Notebook: mutations in a 64-residue minibinder against an Alteromonas thioredoxin

The target is thioredoxin from an unclassified Alteromonas; the sequence used may be one domain of the protein.

Target sequence: MNLVPDDSHAGTTIAEPELVLLYFTAQWCAPCKQLGPSMSMLTEAYKAKVRVVKIDADEKFEMMRELGLRAIPALVLMHSDKRLDERIGLQSYNDLTQWLDSHIQLLKK
Starting binder sequence: PIFDEIEEIYRADFDPDPDAIIKIIARRKKDGVIAGYLARRSEFSPEELARIEAARAKLKAAQQ

A model of the two together, with the target as the first chain:
């Protein structure tokens, strides 16, 4: 229980969800464009639980390499700056919700 | 190497700039999923670059 909370506020902070979903995409990427509507719905549906960060793969190429990624669309689920899981390529909205829900449930333990 | 991961290229942008990021749309061998690949030109051997350029030329010819 020796976790040090983020102290961006006086007292207890609740500024951001603990889960961050990195979404690597690019405008030239046809499967990324196909995933777009699902990612928009996912972002809205999970805004209280998961912070979705859309990342341009061309601009953040070094970040992709640090994560061992060279294919997009890529979804990387982070918790406390550690990678929990990742998904590459086109995914259905239902698969994405089941995927996120499983990880959210595991963290409630 | 990238050619261990992919089996079919649908698009390739081949920038002559040695620092450029090469961008490929291809089907993955392991699951058949279409993805966009990024790697710096310097990450490819001359043989790999030649294969990418041959794929670009074949795709351009097929668009006629």
């Amino acid at each position: 229980m020796n976790l040090v909370p983020d102290d961006s506020h006086a007292g207890t902070t609740i500024a951001e969800p603990e889960l961050v979903l990195l979404y690597f995409t690019a405008q030239w990427c046809a499967p990324c464009k196909q995933l777009g509507p699902s990612m928009s719905m996912l972002t809205e549906a999970y805004k209280a639980k998961v912070r979705v960060v859309k990342i341009d793969a061309d601009e953040k190429f070094e970040m992709m390499r640090e994560l061992g990624l060279r294919a997009i669309p890529a979804l990387v689920l982070m918790h406390s700056d550690k990678r929990l899981d990742e998904r590459i390529g086109l995914q259905s909205y239902n698969d994405l919700t089941q995927w996120l829900d499983s990880h959210i449930q595991l963290l409630k333990k | 190497p990238i050619f261990d991961e992919i089996e079919e290229i649908y698009r390739a942008d081949f920038d002559p700039d040695p620092d450029a990021i090469i961008k490929i749309i291809a089907r993955r061998k392991k699951d058949g999923v279409i993805a966009g690949y990024l790697a710096r030109r310097s990450e490819f051997s001359p043989e790999e670059l030649a294969r990418i350029e041959a794929a670009r030329a074949k795709l351009k010819a097929a668009q006629q």

The structures described here are computed, not measured, and every stated change in binding reflects how favorably a structure prediction model judged that variant's interface.

1. The first step combined two binder mutations, D17E in a loop and L59V in helix 1. Predicted binding was stronger, and the pair became the current lead. Neither position touched the target before or after, so the contacts do not explain the gain. Elsewhere, the binder's Ile2 came to rest on the target's Arg70, while the binder's Arg28, Val33 and Ile34 lost their contacts with the target's Ile88, Gly89 and Pro31. D17E keeps the negative charge and L59V trims a greasy side chain slightly, so both changes were mild.

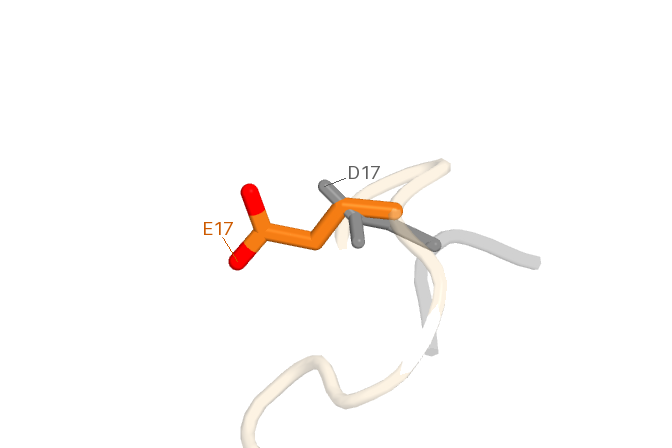
Close-up of D17E, with the old side chain in gray and the new one in orange; target residues are colored blue in these views, but none is close enough to be drawn here. Here and below, any dashes link polar atoms that lie close in one sampled model; only those that persist from model to model count as bonds in the text.

2. Three mutations on the binder's strand 3 came next: A35I, Y37L and R40W. The variant was predicted to bind worse, and the current lead stayed. Position 35 made only slight contact with the target with either residue. Leu37 still lay against the target's Ala71 and also reached Arg70. Arg40 had rested on the target's Phe61 and formed a salt bridge with Glu62; Trp40 kept Phe61 and met Arg65, but the salt bridge was gone. Losing a positive charge beside Glu62 may have contributed, though the three mutations were not separated.

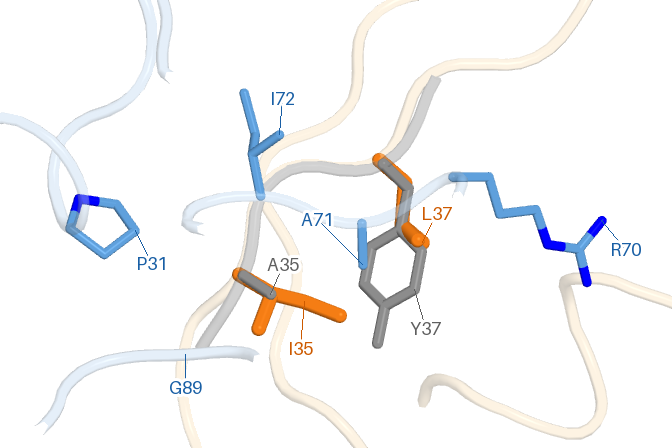
Close-up of Y37L and A35I, with the target's Pro31, Arg70, Ala71, Ile72 and Gly89 drawn.

3. This step made E7D in a loop, K23N on strand 2 and V33L on strand 3. Predicted binding improved, and all three were carried into the current lead. Lys23 had lain against the target's Trp28 and paired with the charge of Asp58. Asn23 stayed on Trp28 and formed hydrogen bonds to both residues. Position 7 touched nothing, and position 33 went from a slight contact with Gly89 to none. Nearby, the binder's Ile34 regained Pro31 and its Leu38 reached Asp58. A short polar side chain seems to suit this spot, but the step does not show which mutation helped.

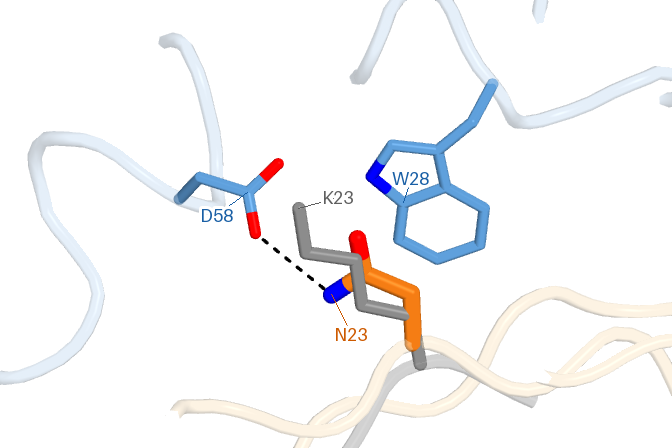
Close-up of K23N, with the target's Trp28 and Asp58 drawn.

4. Here the mutations were I24V on strand 2 and I34L, A39V and R40A on strand 3. The variant was predicted to bind far worse, so the current lead was kept. Leu34 held its place on the target's Pro31 and added a backbone hydrogen bond with Leu90. Positions 24 and 39 had only slight contacts to begin with. The clearest loss was at position 40, where alanine gave up the salt bridge with Glu62 and most of the contact with Phe61. Alanine is short and uncharged, which may explain part of the drop.

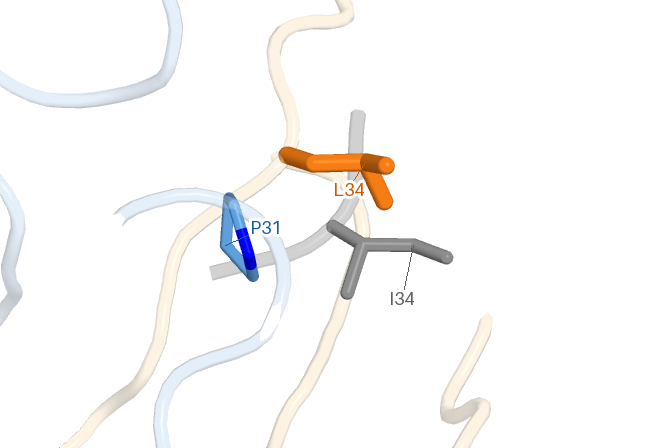
Close-up of I34L, with the target's Pro31 drawn.

5. Two mutations were paired, E5L in a loop and L38D on strand 3. Predicted binding was far weaker, and neither was kept. In the lead, Glu5 formed a salt bridge with the target's Arg70. Leu38 sat among Trp28, Ala57, Asp58, Phe61, Met64 and Ile72, with its backbone hydrogen-bonded to that of Arg70. The model could not place the variant reliably, so its new contacts cannot be read. A likely reason is that L38D puts a negative charge among mostly greasy side chains and close to Asp58, while E5L removes the charge that answered Arg70.

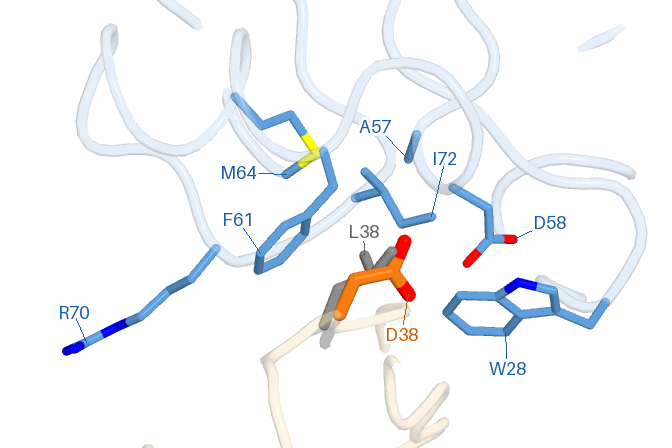
Close-up of L38D laid onto the earlier design's pose, with the target's Trp28, Ala57, Asp58, Phe61, Met64, Arg70 and Ile72 drawn.

6. The mutations were P1D at the binder's first residue, with A35W and R40L on strand 3. The variant was predicted to bind much worse, and the current lead stood. Pro1 had made slight contact with the target's Arg70, and Ala35 slight contact with Pro31 and Ile72. Arg40 lay on Phe61 and paired with Glu62. No dependable placement emerged for the variant. Leucine cannot replace arginine's charge beside Glu62, a plausible part of the loss; whether tryptophan was simply too large at position 35 remains open.

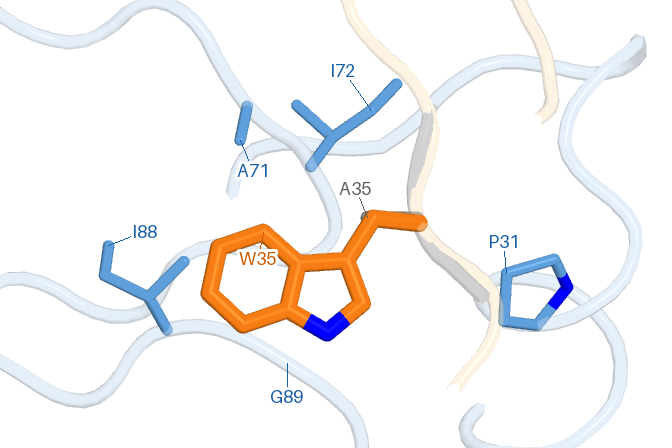
Close-up of A35W, with the target's Pro31, Ala71, Ile72, Ile88 and Gly89 drawn.

7. E5A, R28I and R40N were tried together, in a loop, on strand 2 and on strand 3. Predicted binding fell by a large margin, and the current lead did not change. Two of these positions carried salt bridges in the lead, Glu5 with the target's Arg70 and Arg40 with Glu62, while Arg28 only grazed Ile88. The variant's own contacts were too uncertain to describe. Neither alanine nor asparagine carries a charge, so the loss of both pairings is a reasonable suspect.

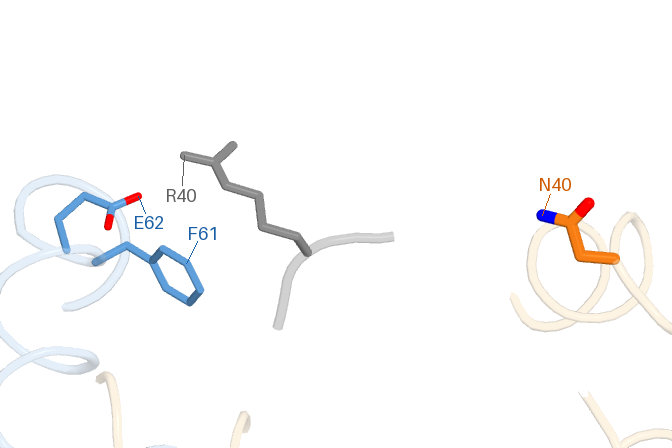
Close-up of R40N laid onto the earlier design's pose, with the target's Phe61 and Glu62 drawn.

8. This step joined I2P in a loop, I25A on strand 2 and L38M on strand 3. The variant was predicted to bind far worse and was dropped. Met38 kept all of Leu38's contacts, including the backbone hydrogen bond with the target's Arg70. Pro2 kept only a trace of Ile2's contact with Arg70, and Ala25 no longer reached Trp28. The unmutated Arg40 also lost its salt bridge with Glu62. Alanine is probably too small to cover Trp28 as isoleucine did, but the mutations were not tested singly.

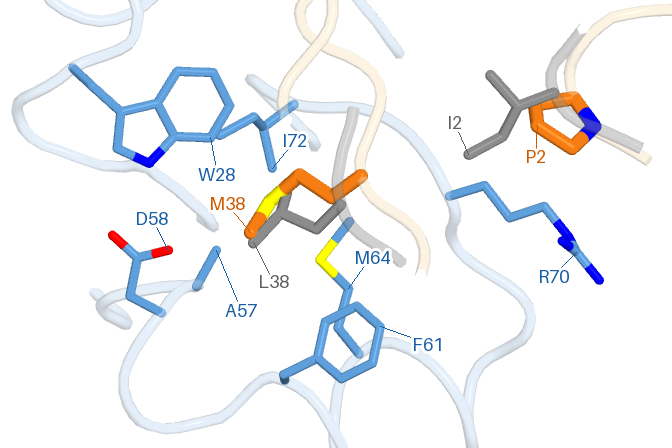
Close-up of L38M and I2P, with the target's Trp28, Ala57, Asp58, Phe61, Met64, Arg70 and Ile72 drawn.

9. Three neighbors on strand 3 changed: L38Y, A39L and R40A. Predicted binding was far weaker, so the current lead remained. Tyr38 kept most of the leucine's contacts and added hydrogen bonds to the target's Trp28 and Asp58. Leu39 traded a slight touch on Phe61 for one on Arg70. New contacts also appeared from the binder's Ile25 to Pro31, Leu33 to Gln91, and the backbone of Ile34 to Leu90. Ala40, however, lost both Phe61 and Glu62. The added contacts evidently did not compensate, and the missing arginine charge may be one reason.

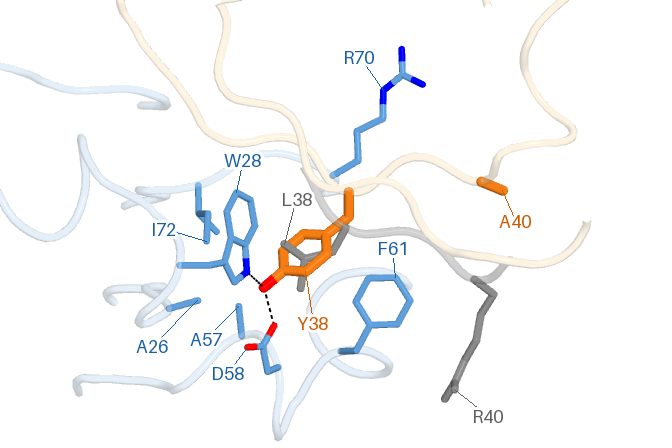
Close-up of L38Y and R40A, with the target's Ala26, Trp28, Ala57, Asp58, Phe61, Arg70 and Ile72 drawn.

10. Strand 3 took four mutations at once: L33S, G36P, L38M and A39G. The variant was predicted to bind far worse, and none was carried forward. In the lead, Gly36 shared a backbone hydrogen bond with the target's Ile72, Leu38 filled the greasy site around Phe61 and Met64, and positions 33 and 39 did little. The variant had no pose worth reading. Proline's ring restricts the backbone, which probably disturbs the pairing with Ile72.

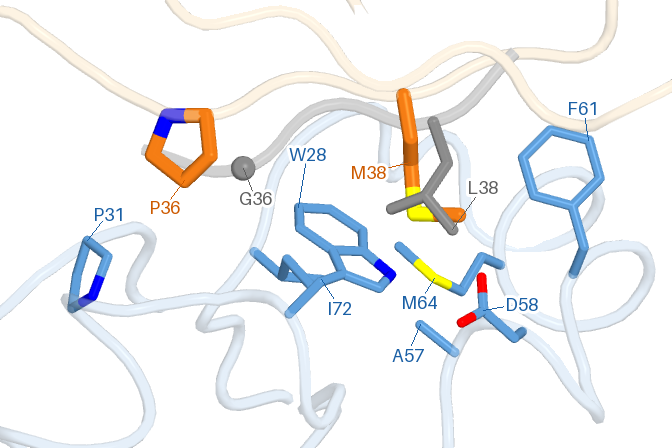
Close-up of L38M and G36P, with the target's Trp28, Pro31, Ala57, Asp58, Phe61, Met64 and Ile72 drawn.

11. A35F on strand 3 was paired with A57E in helix 1, away from the target. The result was weaker predicted binding, and the current lead was retained. Phe35 settled against the target's Ala71, where alanine had only brushed Pro31 and Ile72. At the same time, the binder's Ile2 and Glu5 lost Arg70, Tyr37 lost Ala71, and Glu43 formed a salt bridge with Arg70. The larger aromatic ring gained surface, but this rearrangement may have cost more than it gave.

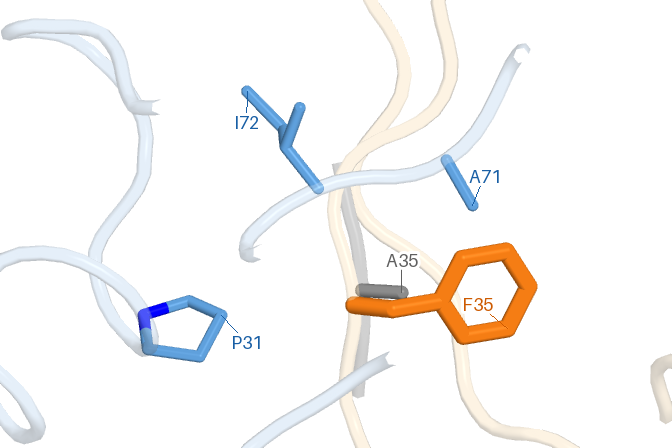
Close-up of A35F, with the target's Pro31, Ala71 and Ile72 drawn.

12. N23K and L33V reversed two of the mutations adopted in step 3. Predicted binding was essentially unchanged, and the current lead was not replaced. Lys23 restored the salt bridge with the target's Asp58 in place of asparagine's hydrogen bonds, and stayed on Trp28. Val33 made slight contact with Ile88 and Gly89. Pro1 gained a backbone hydrogen bond to Arg70, while Leu38 lost Asp58. Both lysine and asparagine can satisfy a polar, negatively charged neighbor, which may be why the swap mattered little. It also weakens the case that Asn23 and Leu33 produced the earlier gain.

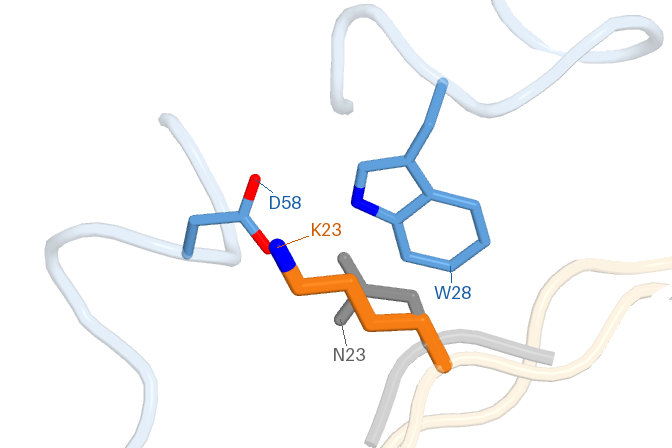
Close-up of N23K, with the target's Trp28 and Asp58 drawn.

13. The mutations were I24L on strand 2, A35F on strand 3, and R51L and K60R in helix 1. This variant was predicted to bind better, and all four entered the current lead. Phe35 now lay against the target's Ala71, Ile88 and Gly89, a broader contact than in step 11. Leu24 still only grazed Trp28, and the helix positions touched nothing. The phenylalanine's larger surface is a plausible contributor, but step 11 shows that A35F does not guarantee a gain, and the helix mutations cannot be ruled out.

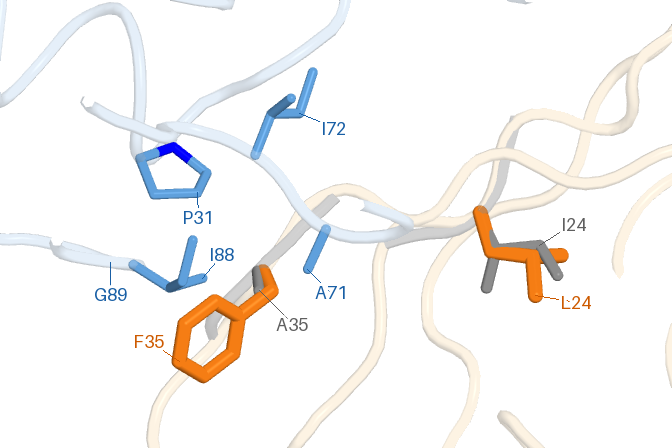
Close-up of A35F and I24L, with the target's Pro31, Ala71, Ile72, Ile88 and Gly89 drawn.

14. N23A on strand 2 was combined with D31N in a loop. Predicted binding was far weaker, leaving the current lead in place. Ala23 still rested on the target's Trp28 but lost the hydrogen bonds to Trp28 and Asp58, while position 31 touched nothing either way. Glu5 lost its salt bridge with Arg70, and Leu38 lost Asp58 and Met64. New contacts from the binder's Tyr10, Ala39 and Glu43 did not make up for this. Alanine has no polar group to offer Asp58, a likely part of the problem.

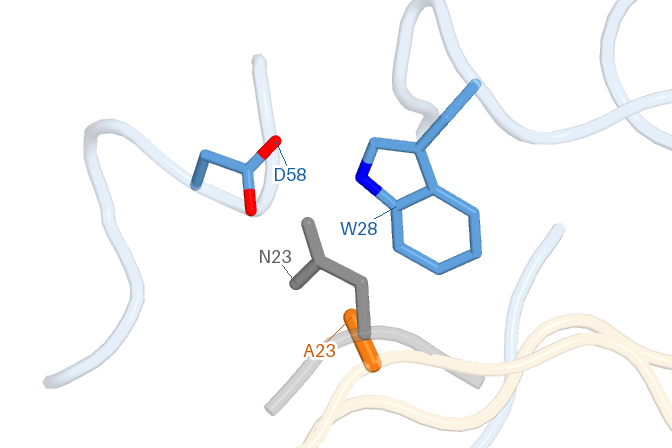
Close-up of N23A, with the target's Trp28 and Asp58 drawn.

15. G36V on strand 3 and E43Q in a loop were introduced together. The variant was predicted to bind far worse, and the current lead was unchanged. Gly36 had paired through its backbone with the target's Ile72, and Glu43 had formed a salt bridge with Arg65. The model gave no trustworthy placement for either replacement. Valine adds bulk where glycine had none, and glutamine lacks the charge that matched Arg65; either could have contributed.

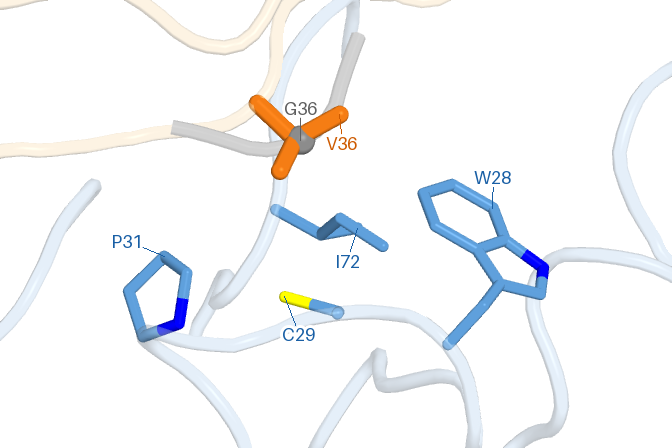
Close-up of G36V, with the target's Trp28, Cys29, Pro31 and Ile72 drawn.

16. Three aromatic residues were brought in: E5W in a loop, N23Y on strand 2 and Y37W on strand 3. Predicted binding dropped sharply, and the current lead held. Trp5 made no contact, so the salt bridge with the target's Arg70 disappeared. Tyr23 lay against Trp28 and Asp58 but without asparagine's hydrogen bonds. Trp37 kept Arg70 and Ala71, while Leu38 lost Asp58. Added aromatic surface seems not to have replaced the lost charge and polar contacts.

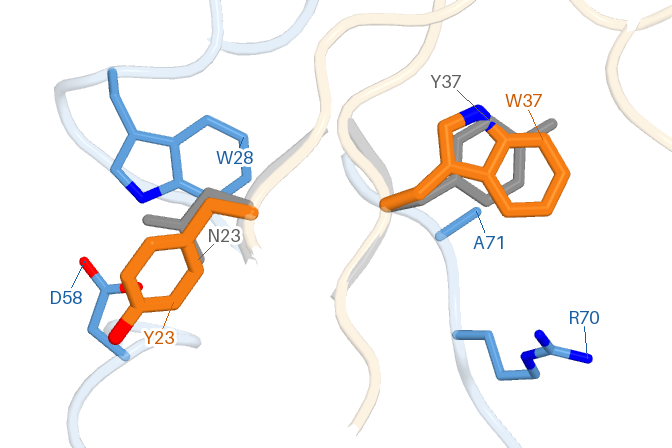
Close-up of N23Y and Y37W, with the target's Trp28, Asp58, Arg70 and Ala71 drawn.

17. F35H, Y37F and L38F all fell on strand 3. The variant was predicted to bind far worse and was not adopted. His35 kept the target's Ile88 and Gly89 but lost Ala71, and Phe37 kept Ala71 but lost Arg70. Phe38 held Ala57, Phe61, Met64 and the backbone bond with Arg70, yet gave up Trp28, Asp58 and Ile72. Asn23, though unmutated, lost its hydrogen bonds to Trp28 and Asp58. Phenylalanine's bulkier ring probably does not fit the site as leucine did.

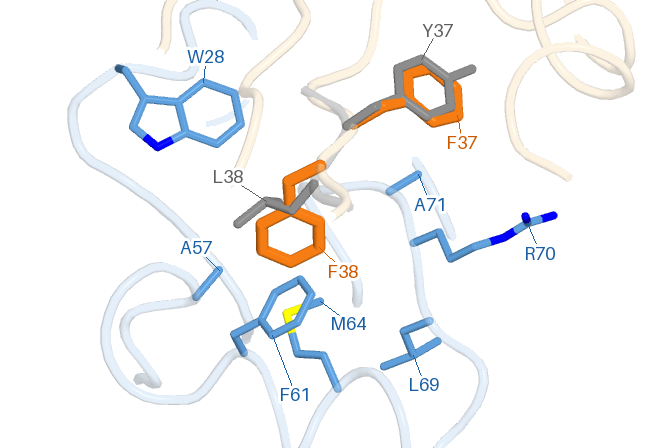
Close-up of L38F and Y37F, with the target's Trp28, Ala57, Phe61, Met64, Leu69, Arg70 and Ala71 drawn.

The best design overall was therefore the lead set in step 13, which carries D17E, L59V, E7D, K23N, V33L, I24L, A35F, R51L and K60R. It is predicted to bind far better than the starting design.

Final binder sequence: PIFDEIDEIYRADFDPEPDAIINLIARRKKDGLIFGYLARRSEFSPEELALIEAARAKVRAAQQ

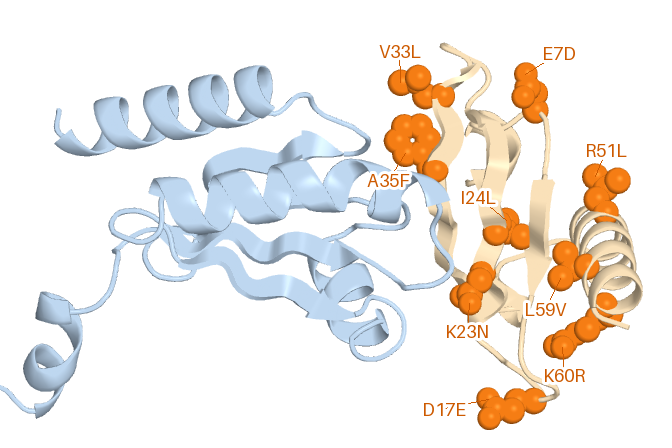
The whole final complex, with the target in pale blue, the binder in pale orange, and the side chains that differ from the start shown as orange spheres.

What this target wants from a binder, as far as the predictions go, is a greasy center framed by matched charges. At position 38 they favor leucine, set among the target's Trp28, Ala57, Phe61, Met64 and Ile72. Asp, Tyr, Phe and Met all appeared there only in much weaker variants, always with other mutations, and methionine kept the contacts, so its own effect is unclear. Ile25 covers Trp28, and alanine there accompanied a large loss. Around this center, the predictions favor a negative charge at position 5 for Arg70 and at 43 for Arg65, and a positive charge at 40 for Glu62. Every uncharged replacement at these positions came with weaker predicted binding, though never alone.

Position 23 favors a polar side chain near Trp28 and Asp58: asparagine and lysine looked about equal, while alanine and tyrosine came with large losses. Glycine at 36 is best left alone, since proline and valine both accompanied steep drops. Phenylalanine at 35 can add contact with Ala71, Ile88 and Gly89, but its benefit depended on the accompanying mutations. Some gains also came with mutations far from the target, for which the contacts offer no explanation. The safest course the predictions suggest is to keep the charge pairs and the leucine, and to test further mutations singly.